# Redesigning a minibinder for 2-dehydro-3-deoxygluconate kinase

The target was a bacterial 2-dehydro-3-deoxygluconate kinase.

Target sequence: MISTINELARNADIVLPGVEEGKILMGSSNPEEIADFYLQGEKTHTVIVKIGSKGAFVKTADGDKYEVNGFKVNNVVDTVGAGDGFALGVITALLDGKSMKSAVMRGNAVGAMQVQTPGDNDGYPDQAKLTDFYLAEGVTEK

Starting binder: RPINVATFDDDGALLAVRVYEDDDGNVVIEARMGDRRRRRRVPRTPAVLRDLRRALRALRREVAR

Modelled complex:
């Protein structure tokens, strides 16, 4: 049931919907509307809405909101696992003590690398690959 | 301390994911779907993203059963 799924999502501290999930689960493709819907839950303090190649929109319970730019993808090979790549990029950066903006940037980077690589595990970087990607893109984590 | 996240598969099915570092320095990833909960531990190395990806894929299969 769509409403049951939405109630369970509102019990998480961080919710990572895509725009497509927002259309299915709550009837909107607008990133801020999707974020506001999940922020109505008492437990959720951050919503990160994946907006495809443009990156992600972030809104917090404190009312802070911003976008984190995505990375250019030249050749989409396989989208399987790109959402999980995004999520694990965010999660690992937060474990490393990075800011939320840097965590979302890592999610965007891992997702971009994943969709350009075939197969289950081929697109996920180790730390050296992630560092090389950042150098090529001219960005740093903070 | 634990990072508690709701993520979705391509069909909109919710997966609750909880990640934290244990006392031995391993990264624990726990996945929950409905009443099914499973966890994996991976060492915190430069390959942790790759290892967590493998673990999460296995966990998705285990909690969907």
């Amino acid at each position: 049931m769509i409403s049951t799924i939405n109630e369970l999502a509102r019990n998480a501290d961080i919710v990572l919907p895509g725009v497509e999930e927002g259309k299915i689960l709550m009837g909107s493709s607008n990133p801020e509307e999707i974020a506001d819907f999940y922020l109505q839950g008492e437990k959720t303090h951050t919503v990160i809405v994946k907006i495809g190649s443009k990156g992600a929109f972030v809104k917090t319970a404190d009312g802070d909101k911003y976008e984190v730019n995505g990375f250019k993808v030249n050749n989409v090979v396989d989208t399987v696992g790109a959402g999980d790549g995004f999520a694990l990029g965010v999660i690992t950066a937060l474990l490393d003590g990075k800011s939320m903006k840097s965590a979302v940037m890592r999610g965007n980077a891992v997702g971009a690398m994943q969709v350009q690589t075939p197969g289950d595990n081929d697109g996920y970087p180790d730390q050296a690959k992630l560092t090389d990607f950042y150098l090529a893109e001219g960005v740093t984590e903070k | 301390r634990p990072i508690n996240v709701a993520t979705f598969d391509d069909d909109g099915a919710l997966l609750a994911v909880r990640v934290y570092e244990d006392d031995d320095g391993n990264v624990v990833i726990e996945a929950r779907m409905g009443d099914r909960r499973r966890r994996r531990r991976v060492p915190r190395t430069p390959a942790v993203l790759r290892d967590l990806r493998r673990a999460l894929r296995a966990l998705r299969r285990e909690v969907a059963r």

Every structure here, and every gain, loss or tie in binding, was computed rather than measured.

## Design 1: p.Asn4Leu and p.Pro46Leu

I'd call p.Asn4Leu with p.Pro46Leu a big loser for predicted binding. In the binder's first strand, Leu4 kept the backbone hydrogen bonds to target Asp13 and Ile14. Loop residue 46, however, lost its backbone bond to target Gln127, perhaps because proline had held the loop in shape. The starting binder remained the reference.

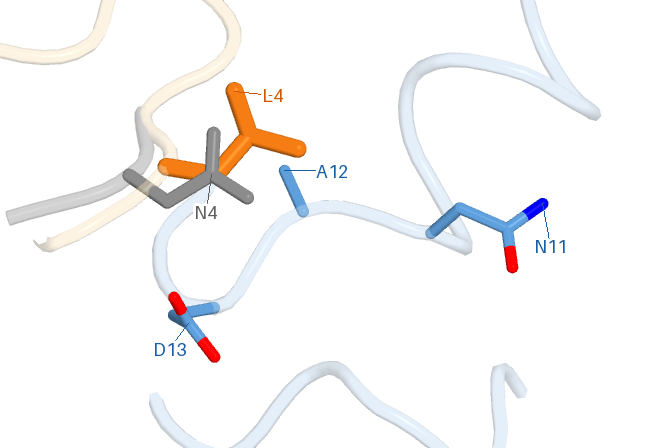
Position 4 in p.Asn4Leu, with the old side chain gray, the new one orange, and target Asn11, Ala12 and Asp13 blue. Here and below, any dashes link polar atoms that lie close in one sampled model; the discussion ignores those that don't recur across predictions.

## Design 2: p.Gly12Ser and p.Arg54Glu

Replacements p.Gly12Ser and p.Arg54Glu in the binder left predicted binding about as it was. Ser12, in the second strand, gained a hydrogen bond to target Glu21, while helical Glu54 only grazed target Asn121. An exposed hydrogen bond may earn little when water can do the same job. Neither replacement was kept.

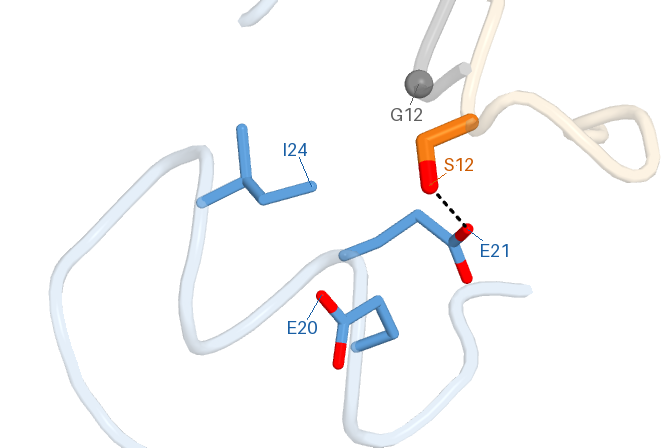
Replacement p.Gly12Ser beside target Glu20, Glu21 and Ile24.

## Design 3: p.Arg53Leu

For the binder in complex with the target, p.Arg53Leu was predicted to enhance affinity. The helical arginine had hydrogen-bonded to target Tyr124 and the Asp120 backbone. Leucine gave up those bonds but nestled against target Asp84, Leu88 and Tyr124, and binder Ile29 and Arg50 joined the interface. A compact hydrophobic side chain apparently suited this patch better than a long, charged one. This became the reference.

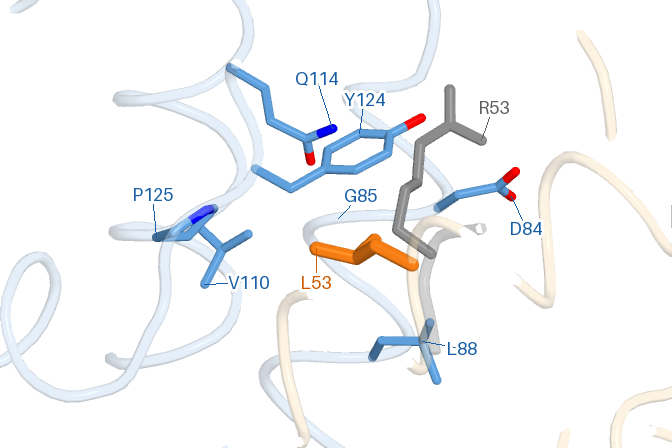
Replacement p.Arg53Leu among target residues including Asp84, Leu88 and Tyr124.

## Design 4: p.Leu52Ile

I'd rate p.Leu52Ile a heavy loser for modelled binding. Isoleucine kept this helix position's contact with target Leu88 and added Thr92, although binder Ile29 lost Leu88. The contacts hardly explain so large a drop. Branching next to the backbone, which helices accommodate less readily, may have mattered.

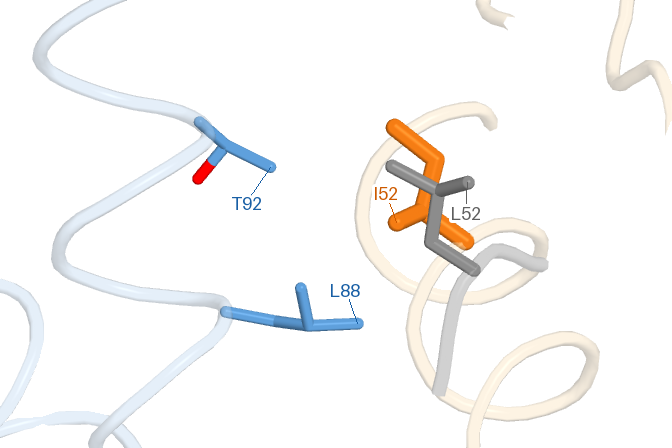
Replacement p.Leu52Ile beside target Leu88 and Thr92.

## Design 5: p.Val19Thr and p.Arg50Lys

The conservative pair p.Val19Thr and p.Arg50Lys left computed binding essentially unchanged. Strand residue 19 still touched target Ile91. In the helix, Lys50 lost arginine's salt bridge to target Asp126 but kept the Tyr124 packing and the backbone bond to Pro125, suggesting that the bridge was dispensable. The reference stood.

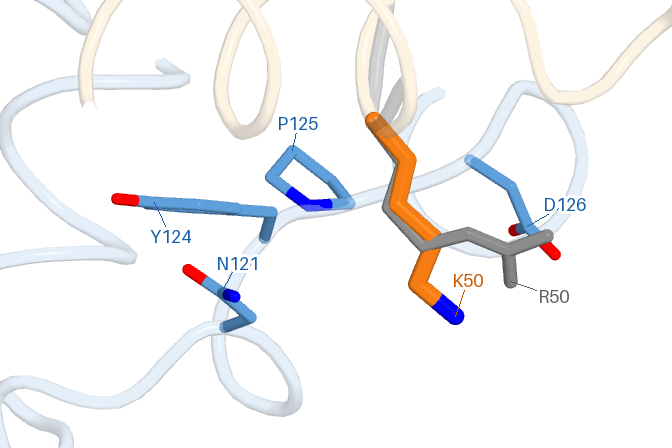
Replacement p.Arg50Lys near target Tyr124, Pro125 and Asp126.

## Design 6: p.Leu14Lys and p.Leu56Phe

The variant combining p.Leu14Lys and p.Leu56Phe was predicted to reduce affinity. Strand residue Leu14 had covered target Ile5, Leu8 and Ala9, a greasy patch that charged lysine scarcely reached. Phe56 retained target Asp84 and Leu88, but its helix neighbour Leu52 lost Leu88. Either replacement could have hurt.

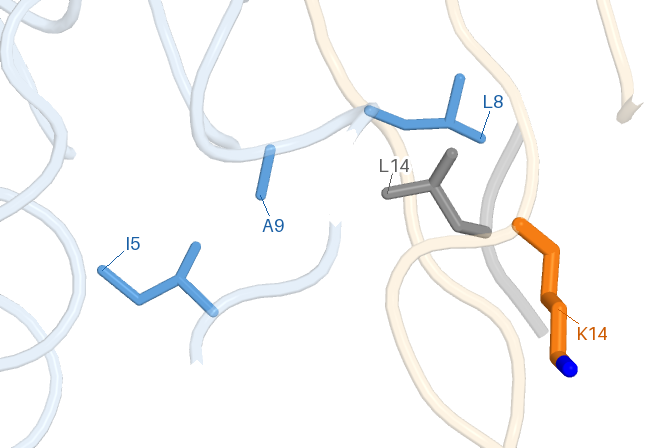
Replacement p.Leu14Lys facing target Ile5, Leu8 and Ala9.

## Design 7: p.Ile29Met and p.Arg50Asn

I'd call p.Ile29Met with p.Arg50Asn a loser for predicted binding. In the third strand, flexible methionine only brushed target Leu88, where isoleucine had packed. Asn50 traded the salt bridge with target Asp126 for a hydrogen bond to the Tyr124 backbone. Since Design 5 tolerated losing that bridge, looser packing at 29 was a plausible cause.

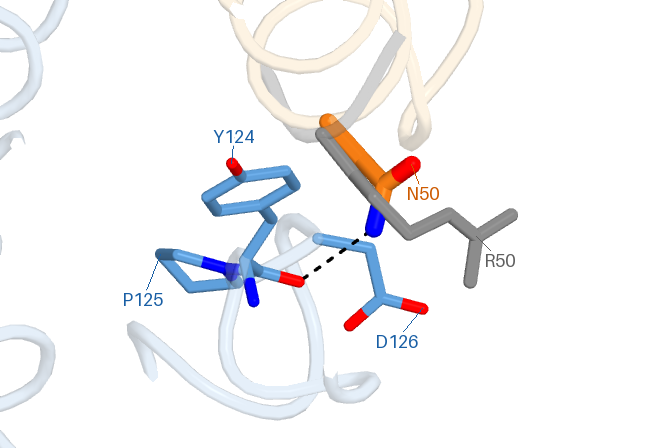
Replacement p.Arg50Asn near target Tyr124, Pro125 and Asp126.

## Design 8: p.Val5Tyr and p.Asp10Asn

Replacements p.Val5Tyr and p.Asp10Asn in the binder weakened modelled binding. First-strand Val5 had fitted against target Ile14, Leu16 and Ile91. Tyrosine kept only Leu16 of these and reached Ala87 instead, probably because its ring was too large for the same spot. Loop residue 10 lost only a faint contact with target Glu21.

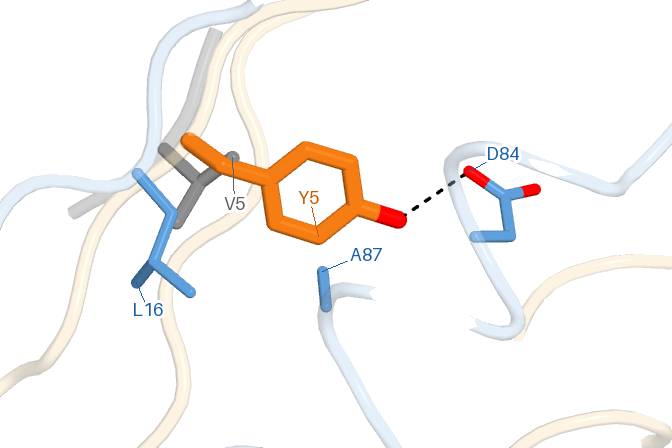
Replacement p.Val5Tyr near target Leu16, Asp84 and Ala87, with the old binder laid onto the new pose.

## Design 9: p.Asn4Ser

In the complex, p.Asn4Ser was an affinity-neutral change by prediction. Serine dropped asparagine's side-chain hydrogen bond to target Asp13 but preserved the backbone pairing with Asp13 and Ile14. The backbone seemed to do the main work here. The reference kept Asn4.

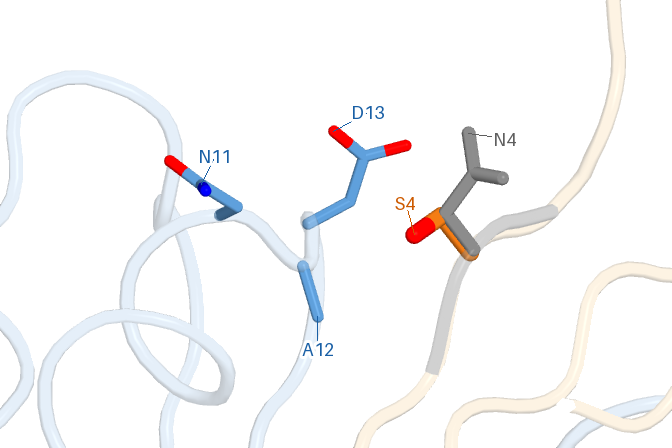
Replacement p.Asn4Ser beside target Asn11, Ala12 and Asp13.

## Design 10: p.Asn4Ala and p.Ala6Leu

I'd count p.Asn4Ala with p.Ala6Leu as a loser for computed binding. Both positions kept their backbone bonds, and Leu6 added target Leu8 to its contacts with Ala9 and Val15. Yet binder Ile3, Val5 and Phe8 each lost packing, as though the larger side chain had nudged the strand aside. Neither replacement was tested alone.

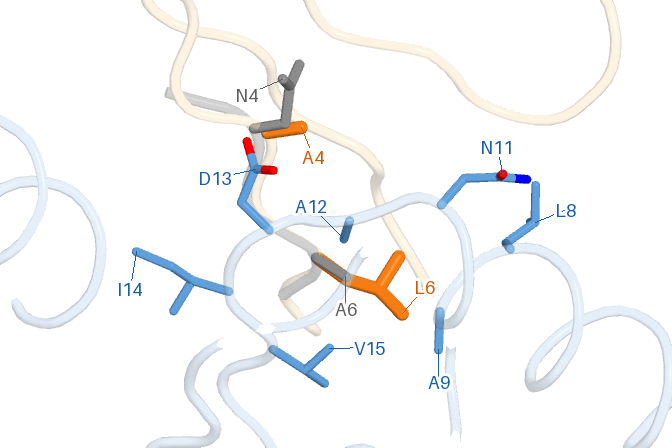
Replacements p.Ala6Leu and p.Asn4Ala near target Leu8, Ala9, Asp13 and Val15.

## Design 11: p.Leu49Phe

The helix replacement p.Leu49Phe in the binder weakened predicted binding. Phenylalanine lay against target Thr92 and Pro125 instead of Leu88. Binder Leu52 also lost Leu88, and binder Arg44 lost its bond to the backbone of target Leu95. The ring was probably too bulky to let its neighbours settle.

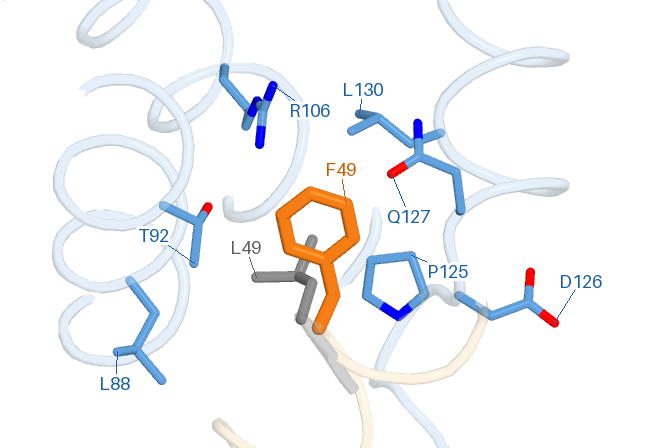
Replacement p.Leu49Phe among target residues including Leu88, Thr92 and Pro125.

## Design 12: p.Asn4His and p.Arg44Tyr

The variant carrying p.Asn4His and p.Arg44Tyr was computed to enhance affinity. His4 preserved the strand pairing and leaned on target Ala12. In the loop, Tyr44 kept the bond to the backbone of target Leu95 and swapped a salt bridge with Asp96 for a hydrogen bond. Binder Val27 and Leu49 gained target Leu95 and Thr92, respectively, suggesting a snugger fit. The credit could not be divided, and both replacements joined p.Arg53Leu in the new reference.

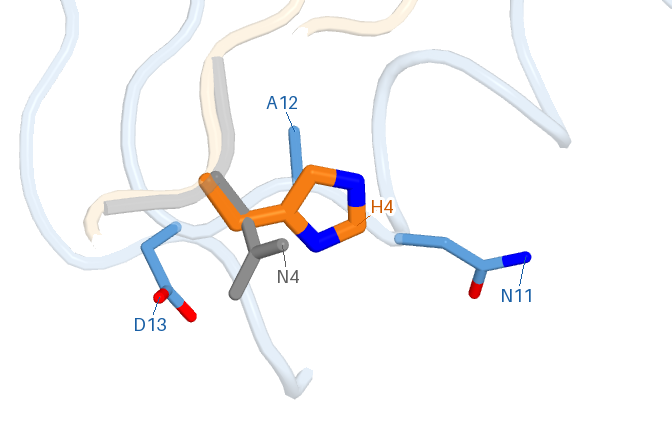
Replacement p.Asn4His beside target Asn11, Ala12 and Asp13.

## Design 13: p.Leu49Tyr and p.Arg57Lys

I'd call p.Leu49Tyr with p.Arg57Lys a major loser for predicted binding. Tyr49 held target Thr92 but lost Leu88, as did binder Ile29. Further along the helix, Lys57 rested on target Asp120, which arginine had only skimmed. The echo of Design 11 pointed toward the ring at 49.

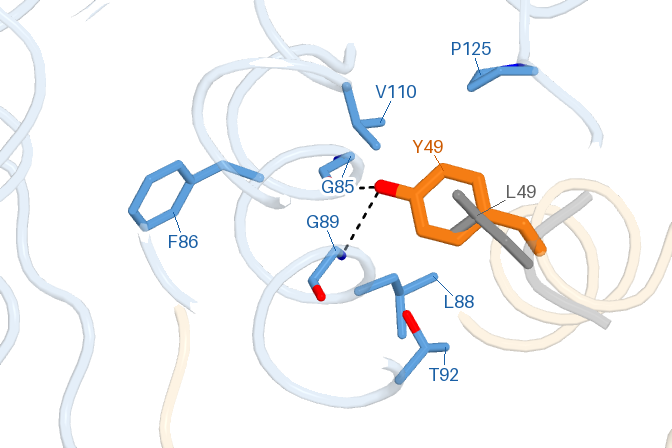
Replacement p.Leu49Tyr among target residues including Leu88, Thr92 and Pro125.

## Design 14: p.Ile29Lys and p.Arg54Met

Replacements p.Ile29Lys and p.Arg54Met in the binder sharply weakened predicted binding. Previously, Ile29 had touched target Leu88 and Arg54 had touched target Tyr124. The new complex could not be modelled reliably, so its contacts were unknown. Placing a charge by hydrophobic Leu88 was one possible cause.

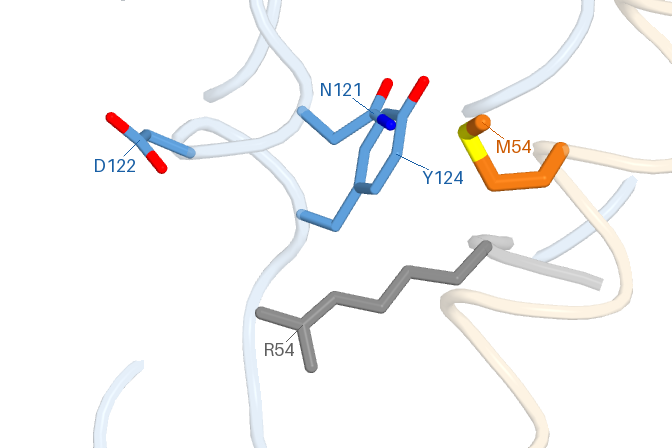
Replacement p.Arg54Met near target Asn121, Asp122 and Tyr124, in an uncertain model.

## Design 15: p.Tyr20Phe and p.Leu49Asn

For the complex, p.Tyr20Phe with p.Leu49Asn was predicted to reduce affinity greatly. Strand residue 20 lost only a marginal contact with target Leu95, whereas polar Asn49 abandoned both target Leu88 and Thr92. Together with the aromatic variants, this suggested that position 49 needed leucine's shape as well as its hydrophobicity.

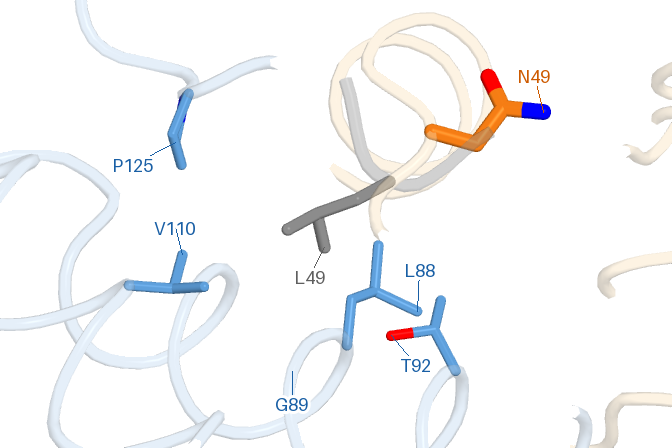
Replacement p.Leu49Asn near target Leu88, Thr92 and Pro125.

## Design 16: p.Arg57Glu

I'd call p.Arg57Glu neutral for modelled binding. Arginine had hovered near target Gly119, Asp120, Asn121 and Tyr124, and glutamate just brushed Tyr124. Reversing the charge probably mattered little because this position sat at the rim of the interface. The reference was unchanged.

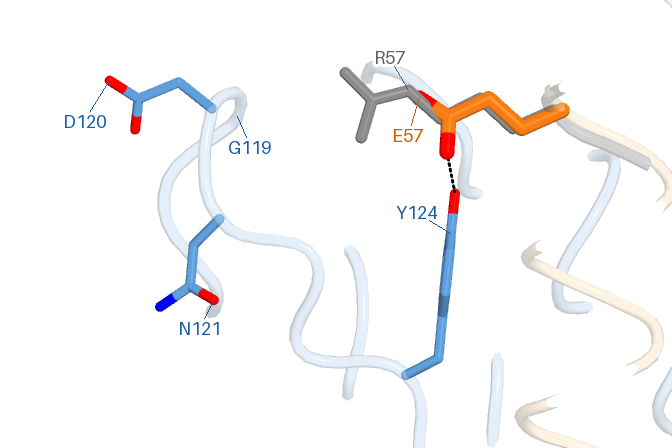
Replacement p.Arg57Glu near target Gly119, Asp120, Asn121 and Tyr124.

## Design 17: p.Val19Leu and p.Leu53Ile

The hydrophobic pair p.Val19Leu and p.Leu53Ile greatly weakened computed binding. Leu19 kept target Ile91 but lost Leu95, as did binder Val27. Ile53 shifted from target Asp84 to Gly85 while retaining Leu88 and Tyr124. Shape apparently mattered even among similar side chains, though either replacement could have been responsible.

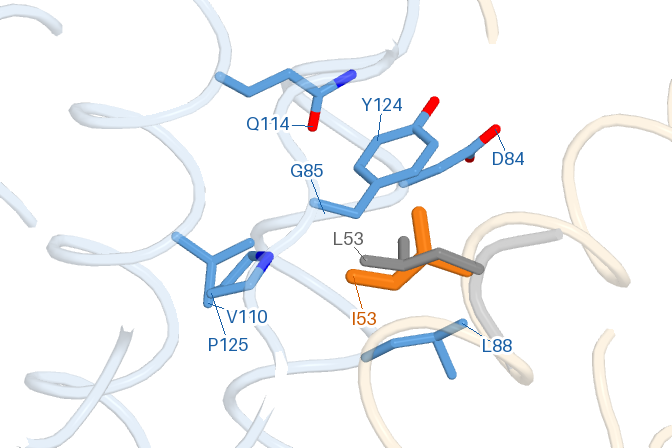
Replacement p.Leu53Ile among target Asp84, Gly85, Leu88 and Tyr124.

## Design 18: p.Asp9Ser and p.Arg57Glu

The variant with p.Asp9Ser and p.Arg57Glu was predicted to reduce affinity. Ser9 lost a slight contact with target Glu21, and its strand neighbour Phe8 lost target Leu16, while Glu57 hydrogen-bonded to target Tyr124. Because p.Arg57Glu alone had been neutral, p.Asp9Ser was the likelier cause, perhaps by unsettling the strand's end.

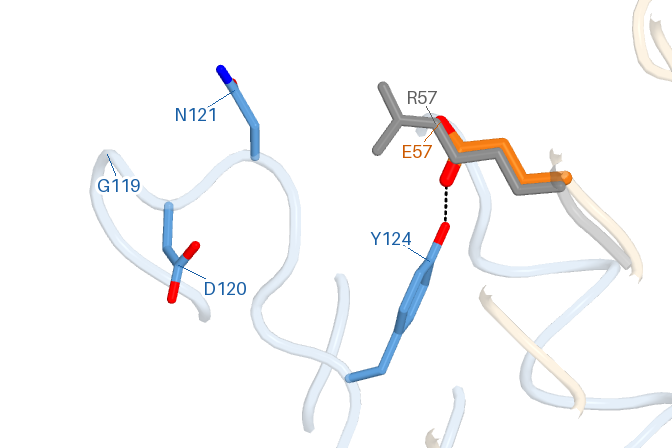
Replacement p.Arg57Glu near target Asp120, Asn121 and Tyr124.

## What the target wants from a binder

Design 12 was the best overall, carrying p.Asn4His, p.Arg44Tyr and p.Arg53Leu. It was predicted to bind better than the start, with a confidently modelled interface.

Final binder: RPIHVATFDDDGALLAVRVYEDDDGNVVIEARMGDRRRRRRVPYTPAVLRDLLRALRALRREVAR

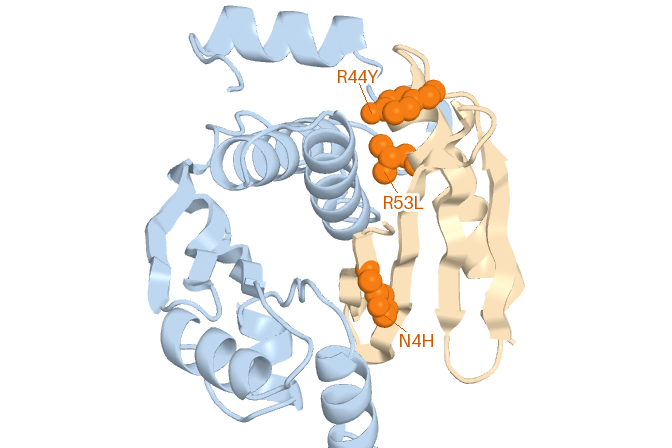
The final complex, with the target pale blue, the binder pale orange and the side chains that differ from the start as orange spheres.

The predictions favored a binder strand that paired through the backbone of positions 4 and 6 with target Asp13, Ile14 and Leu16. Position 4 accepted asparagine, serine or histidine, while the best designs kept small side chains at Val5 and Ala6. Binder Ile3, Phe8, Leu14 and Val19 supplied the surrounding hydrophobic cover.

They also favored leucines at binder positions 49, 52, 53 and 56, gathered with Ile29 around target Leu88. In the binder's loop, Tyr44 hydrogen-bonded to target Leu95 and Asp96, and Pro46 to target Gln127. Positions 50 and 57 allowed more freedom.

The predictions argued against rings at 5 or 49, isoleucine at 52 and possibly 53, and polar or charged residues at 14, 29 or 49, though much of that evidence came from paired replacements. On this target, well-fitted hydrophobic side chains seemed to count for more than extra polar bonds at the rim.